# Minibinder substitutions against a ketopantoate reductase family protein

The target is a ketopantoate reductase family protein from Pseudomonadota.

Target sequence: MSGPKWPGRGMSGTTGRGELVIERSKASNDIARALIAADVPTEISDNVRGVLWAKLITNCAYNALSAITQLPYGRLVKGEGITAVMHDNVDECVAVAKTDGVTLPGDVDVAVRKIAETAAGQYASTAQDLARGKRSEIDHLNGFIVRRGEALGVATPANRLLHAIVKLIESK

Starting binder: GEEDIELLMRIAFEDFFDAEFGGDEDVSDEAIYRFYMKIREALERLLRRTDDEEDKALIRRLIRFFEREYRRFMERRRR

The predicted pose of the binder on its target:
């Protein structure tokens, strides 16, 4: 039998839609203009790598937990010990990013905590994939952090555990 | 590397499609397709008026990126 039914549109009316971020280049103004005209909010950044890493870290913090529990973000953070796990996860991701030479924008841990407030009704795409019996992107999220940490000598035990549990669920 | 950037862009774009249409059973597949086609057509028009080969390569990469992510989103939605 299929997994839990997803509610309709907009688990939250204030879902945190990310703008697409592109690197500054000769073409970047024309590209951004074309995308904006097509209703794709787009910004040009001198630190695209850092912006994209921040999004990766946010996904690493929420996607596996949402997938394992089939809960929306606002309910996840009410679980005993969950925010401490998320903090450990984010600390690992930040350590990997910094060791890899990435300059992270702002305070990523603060930004991650705010997501549970601004997108409280949201389910991760990973949760939706698992509910439908599909392979998720977890190898490219927590799995990426684990592999990069191993290459850089940075311990990532929280990310490793979350990655492993999701892979087991996928294999059922 | 460039593979790392493309992977990170996939994650960012997946979030964008999910935020726009994720969980919205009322939006039709046709509406999602038209949104994707608007993006593709805008980039194709830009490609046609672009002379620099490096800029063309970037625009082509973006076209392929959006096509791949649209297909993945629709596959996820239908299963």
């Amino acid at each position: 039998m299929s997994g839990p039914k997803w509610p309709g549109r907009g688990m939250s009316g204030t879902t945190g839609r990310g703008e697409l971020v592109i690197e500054r280049s000769k073409a970047s103004n024309d590209i951004a203009r074309a995308l904006i005209a097509a209703d794709v909010p787009t910004e040009i950044s001198d630190n695209v790598r850092g912006v994209l890493w921040a999004k990766l870290i946010t996904n690493c913090a929420y996607n596996a937990l949402s997938a394992i529990t089939q809960l929306p973000y606002g309910r996840l953070v009410k679980g005993e010990g969950i925010t401490a796990v998320m903090h450990d996860n984010v600390d690992e991701c930040v350590a990997v990013a910094k060791t890899d030479g990435v300059t992270l924008p702002g305070d990523v841990d603060v930004a991650v905590r705010k997501i549970a407030e601004t997108a409280a009704g949201q389910y991760a795409s990973t949760a939706q994939d698992l509910a439908r019996g599909k392979r998720s992107e977890i190898d490219h999220l927590n799995g990426f952090i684990v592999r990069r940490g191993e290459a850089l000598g940075v311990a990532t035990p929280a990310n490793r555990l979350l990655h492993a549990i999701v892979k087991l669920i996928e294999s059922k | 590397g460039e593979e790392d950037i493309e992977l990170l862009m996939r994650i960012a774009f997946e979030d964008f499609f999910d935020a726009e249409f994720g969980g919205d059973e009322d939006v039709s597949d046709e509406a999602i397709y038209r949104f994707y086609m608007k993006i593709r057509e805008a980039l194709e028009r830009l490609l046609r008026r672009t002379d620099d080969e490096e800029d063309k390569a970037l625009i082509r990469r973006l076209i392929r990126f959006f096509e791949r992510e649209y297909r993945r989103f629709m596959e996820r939605r239908r299963r």

All structures here are computed, and every change in binding is a prediction rather than a measurement.

## E14D

Shortening this acidic residue in the binder's first helix is computed to be neutral. E14 packs against the target's S125 and hydrogen bonds to it, whereas aspartate, one methylene shorter, finds no lasting partner. The pose shifts, and the binder's A42 leaves target A34. The bond to S125 therefore appears dispensable. The starting design remains the baseline.

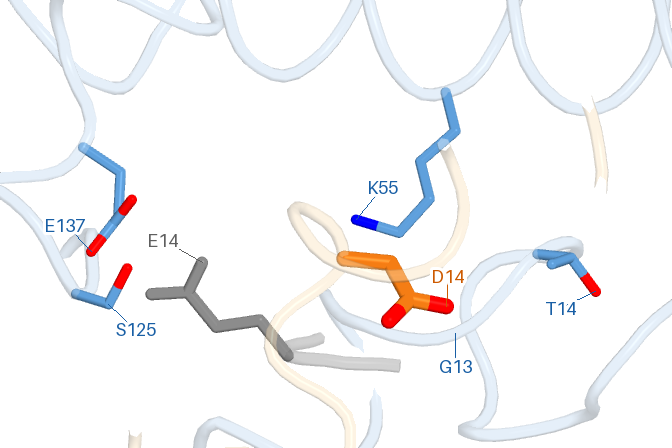
E14D near target K55, S125 and E137, with the old side chain in gray, the new one in orange and target residues in blue. Each close-up shows one of several predicted models, with close polar atoms joined by dashes; some don't hold up in repeat predictions, and the text doesn't count them.

## R79Q

R79Q, at the binder's C-terminus, is computed to be favorable. Arginine and glutamine both rest against the target's K134. Elsewhere, binder M9 gains packing with target L52, and binder R76 forms a salt bridge with target E137. A plausible explanation is that glutamine preserves the contact without placing a positive charge beside the target's lysine and the neighboring R135. This variant becomes the baseline.

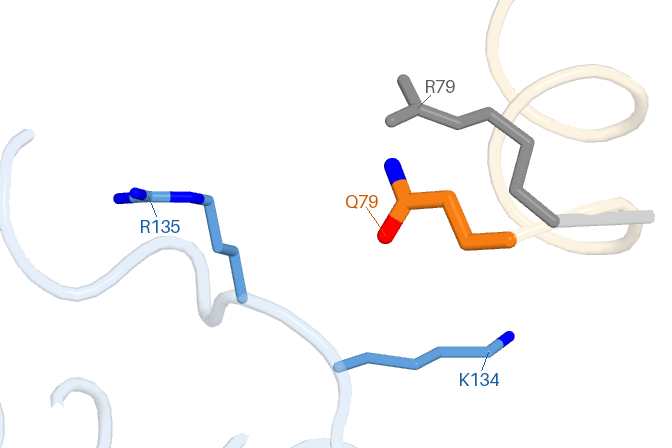
R79Q beside target K134 and R135, with the old binder superimposed on the new pose.

## L7F, A42V and F66R

Together, these substitutions are computed to be strongly unfavorable. F7 keeps the leucine's contacts with target H140 and F144, and V42 in the second helix turns a glancing contact into packing on target A34 and L35. In the third helix, however, F66 lies against the target's L20 and L35, and R66 has no stable partner. The pose moves, and the salt bridge from binder K38 to target D39 breaks.

Replacing an aromatic ring with a charge at a hydrophobic patch is the likeliest cause, although no substitution is tested alone. The baseline is unchanged.

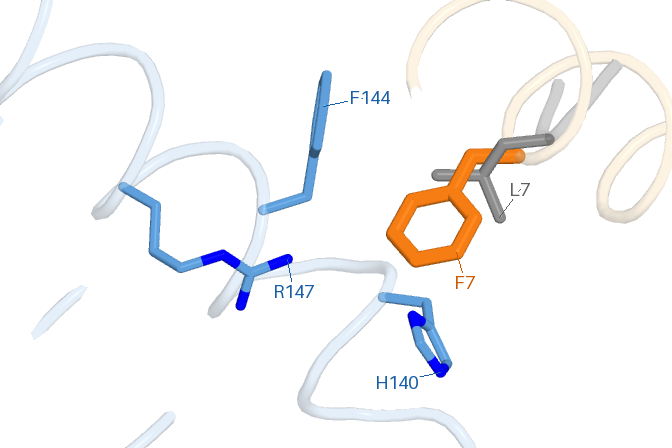
L7F with target H140, F144 and R147.

## L7S, F13A and R72L

This variant is computed to be unfavorable and is set aside. In the first helix, L7 spans target H140 and F144, while the small, polar serine reaches only F144. A13 gives up the phenylalanine's faint contact with target V40, and neither residue at binder position 72 engages the target.

The binder shifts, gaining a salt bridge from its E3 to target R147 and a hydrogen bond from its R10 to target H140. Meanwhile, its I5, M9 and F16 lose packing on target R49, L52 and G18, respectively. The new polar contacts seem not to compensate for the reduced nonpolar coverage.

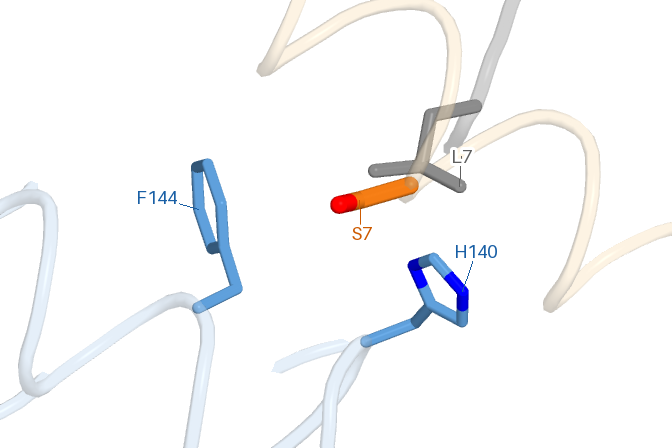
L7S with target H140 and F144.

## F35Y

Adding a hydroxyl to this second-helix ring is computed to be unfavorable. F35 only brushes the target's A38, D39 and V40, while Y35 hydrogen bonds to the backbone of D39. The losses lie in the binder's first helix: D15 loses its hydrogen bond to target N59 and sits near the like-charged target E137, while I5 and F16 lose some packing. The new bond may come at the expense of how that helix sits. The baseline keeps F35.

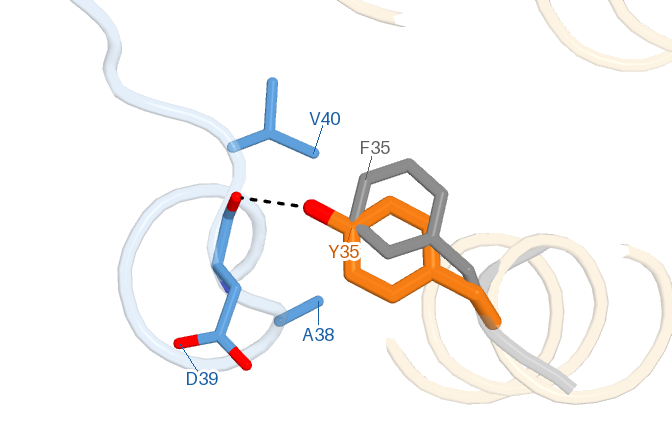
F35Y beside target A38, D39 and V40.

## G23Y, E25Q and L43M

The combination is computed to be neutral. In the loop after the first helix, G23 merely grazes target R9 and R132, and tyrosine supplies a ring that packs on R132. Binder position 25 has no persistent contact either way, and M43 takes over the leucine's packing on target L35. A salt bridge also appears between binder D4 and target R49. These additions bring no predicted benefit, and the baseline stands.

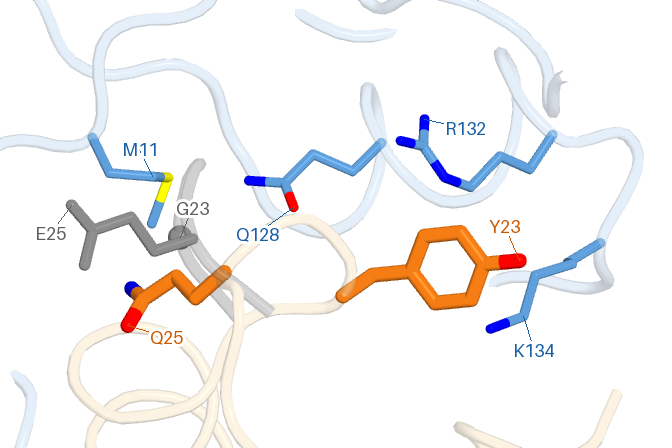
G23Y and E25Q near target M11, Q128, R132 and K134, with the old binder overlaid on the new pose.

## G1E, D15G and F66Y

These three are computed to be strongly unfavorable and are not carried forward. The binder's first residue stays marginal, trading a light touch on target R49 for one on R148. G15 has no side chain to replace the aspartate's hydrogen bond to target N59, and glycine tends to destabilize a helix. Y66 keeps the contact with target L20 but loses L35, perhaps because its hydroxyl suits the nonpolar patch poorly.

The pose changes too, and binder F16 leaves target P41. Either D15G or F66Y could account for much of the penalty.

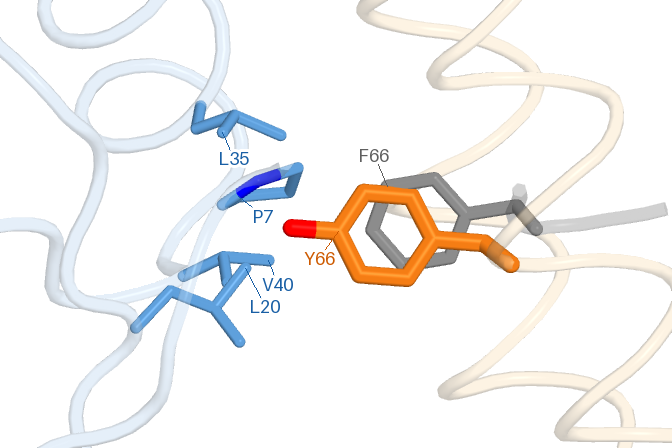
F66Y with target P7, L20, L35 and V40.

## E25P, L58K and R71E

This set is computed to have no appreciable effect. Binder positions 25 and 71 have no steady partners before or after. In the third helix, L58 packs on target I31, whereas K58 lies against target S25, a more polar neighbor. Binder D4 gains a salt bridge to target R49 and a hydrogen bond to target W53. The leucine appears replaceable in this setting, but the baseline stays as it is.

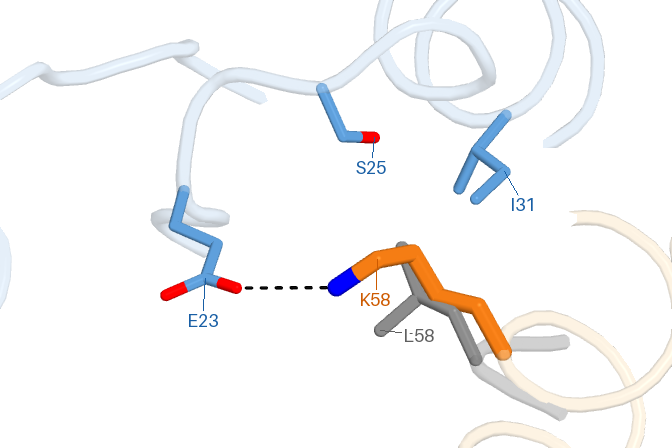
L58K near target E23, S25 and I31.

## L43M

On its own, L43M is computed to be neutral. Both side chains extend from the second helix onto the target's L35, consistent with a site that accepts hydrophobic residues of similar size. A new backbone hydrogen bond between binder R77 and target K134 makes no evident difference. The baseline retains leucine.

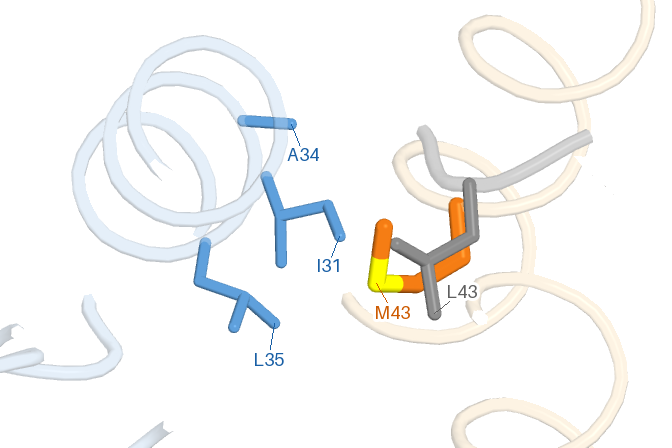
L43M with target I31, A34 and L35.

## I39V, L62W and R78L

As a group, these substitutions are computed to be favorable. In the third helix, L62 packs on target I31, and the broader tryptophan covers both I31 and I22. In the second helix, the smaller V39 exchanges the isoleucine's packing on target V40 for light contact with L35, A38 and V40, while binder F35 now packs on V40. Binder position 78 stays clear of the target.

Wider hydrophobic coverage by W62 is a reasonable explanation, but its share cannot be separated from the others. Binder D4 also bonds to target R49 and W53, although it does the same in the neutral variant containing L58K. All three substitutions enter the baseline.

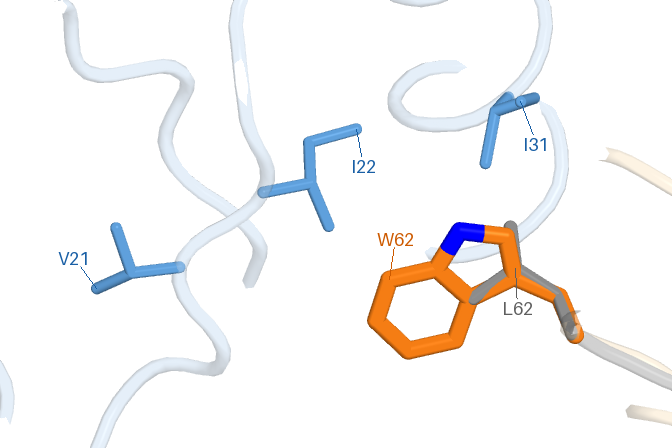
L62W with target V21, I22 and I31.

## R10K, D15H and Q79N

The result here is computed to be unfavorable, so the baseline holds. R10 in the first helix forms a salt bridge with target E137, which lysine fails to maintain despite having the same charge. H15 loses the hydrogen bond to target N59 and only skims S125 and E137. In the baseline, Q79 packs on target K134 and hydrogen bonds to the backbone of R135, while the shorter asparagine hardly reaches K134.

Binder D4 and I11 also lose contacts. Reach and geometry seem to matter at these polar sites, though the individual costs are unresolved.

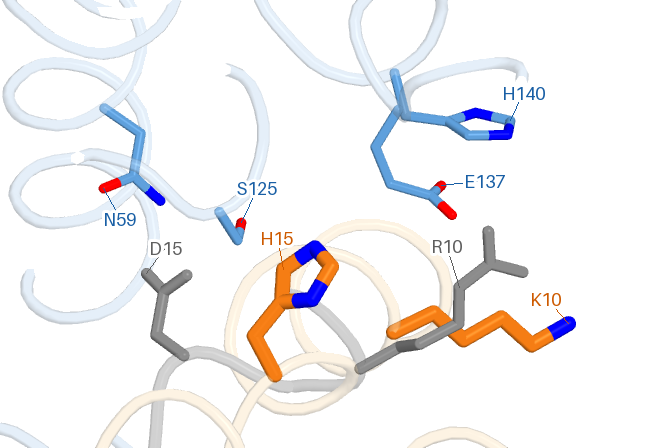
D15H and R10K near target N59, S125, E137 and H140.

## E3D, D4E and A12Q

These first-helix substitutions are computed to be neutral overall. Binder position 3 has no regular partner. E4 preserves the aspartate's interactions with target R49, W53 and F144 and adds packing on W53, but remains near the negative D100. A12 only grazes target L52 and K55, whereas Q12 packs on L20, V21 and L52 and hydrogen bonds to the V21 backbone.

Binder I5 and F16 lose contact with target R49 and P41, respectively, which may offset the gains. The variant is not adopted.

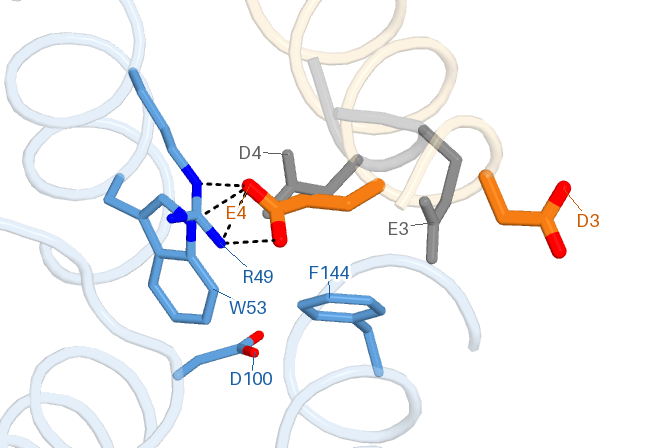
D4E and E3D near target R49, W53, D100 and F144.

## L7I, L46E and D52E

This trio is computed to be unfavorable and leaves the baseline in place. I7, like serine earlier, holds target F144 but loses H140. L46 in the second helix packs on target D30 and I31, while glutamate loses I31 and brings a negative charge up to D30. In the following loop, binder D52 forms a salt bridge with target K26, which the longer E52 only brushes. Each change could contribute, with repulsion from D30 an obvious candidate.

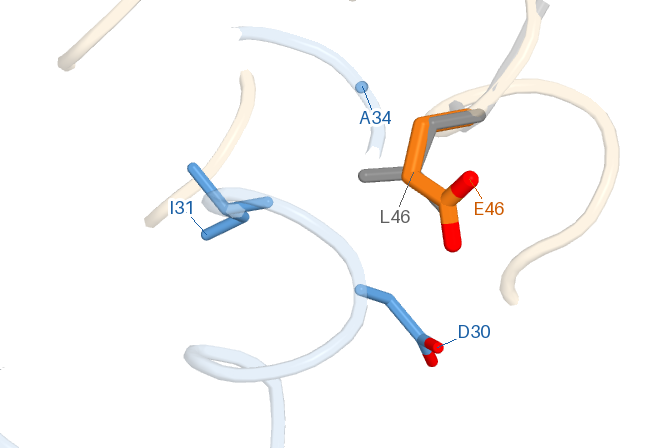
L46E beside target D30, I31 and A34.

## K38G, L46M and D52E

A strongly unfavorable change is computed for this variant, which is discarded. K38 in the second helix packs on target A38 and pairs with target D39, whereas glycine leaves only a faint touch on A38. M46 preserves the leucine's contacts with target D30 and I31, and E52 again lacks the bridge to target K26. Binder A42 also comes away from target A34.

The lost salt bridges, along with a flexible glycine inside a helix, are more likely causes than the conservative methionine.

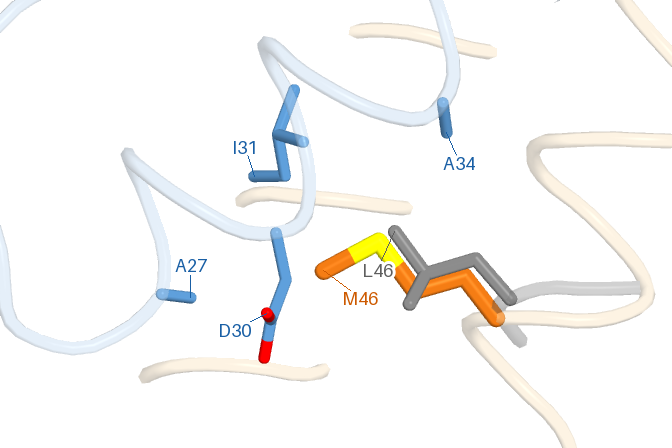
L46M with target A27, D30, I31 and A34.

## G1M, A12F and D18N

Taken together, these are computed to be neutral. M1 is as peripheral as the glycine, just touching target R49, and binder position 18 grazes target S125 as either residue. F12 turns the alanine's light contact with target K55 into packing. As with glutamine, a larger side chain fits at this first-helix position without a predicted gain. The baseline is retained.

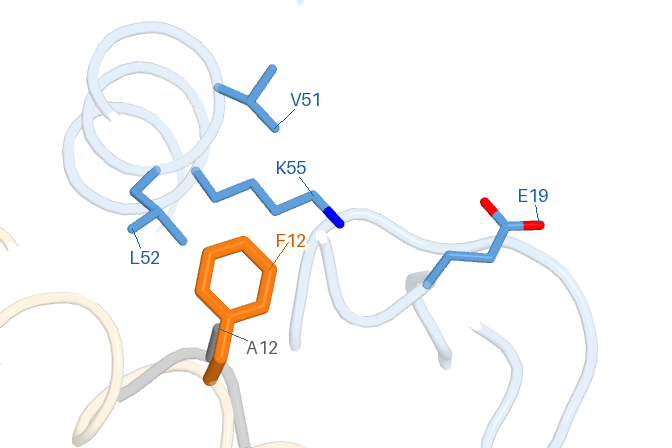
A12F near target E19, V51, L52 and K55.

## L58Q

The single substitution L58Q is computed to be neutral. Glutamine keeps the leucine's packing on target I31 and adds a hydrogen bond to target S25, while binder D4 and F16 lose packing on target F144 and P41, respectively. Along with the lysine variant, this suggests that position 58 borders the hydrophobic patch and tolerates long polar side chains. The baseline keeps L58.

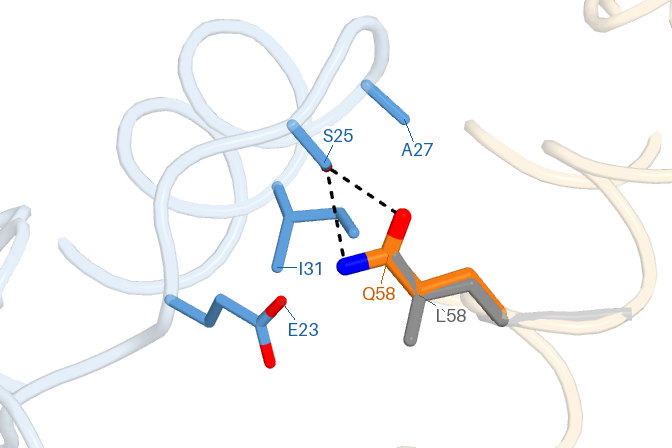
L58Q with target E23, S25, A27 and I31.

## The resulting design

The best design carries I39V, L62W, R78L and R79Q. It is computed to be much more favorable than the start, and its interface is predicted with confidence.

Final binder: GEEDIELLMRIAFEDFFDAEFGGDEDVSDEAIYRFYMKVREALERLLRRTDDEEDKALIRRWIRFFEREYRRFMERRLQ

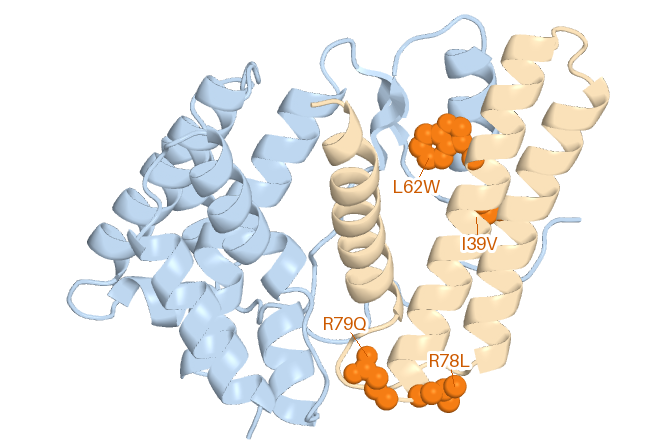
The final complex, with the target in pale blue, the binder in pale orange and side chains that differ from the start as orange spheres.

## What the predictions favor

The predictions favor broad hydrophobic coverage of the target's L20, I22, I31 and L35. The binder provides it with W62 and F66, supported by L43, L46 and I59. Its first helix adds L7 on target H140 and F144, L8 and M9 around target L52, and F16 on target V40 and P41.

The preferred polar contacts pair binder R10 with target E137, D15 with N59, K38 with D39 and D52 with K26. At the binder's C-terminus, glutamine is favored over arginine beside target K134 and R135. Binder positions 12, 14, 43 and 58 tolerate the replacements tried, and extra contacts there bring no predicted gain.

The main things to avoid in the binder are polar groups at position 66, glycine at 15 or 38, an acid at 46, tyrosine at 35, and replacements that lose the contacts of L7, R10 or D52. Of these, only F35Y is tested alone, so the rest are inferences from combined substitutions.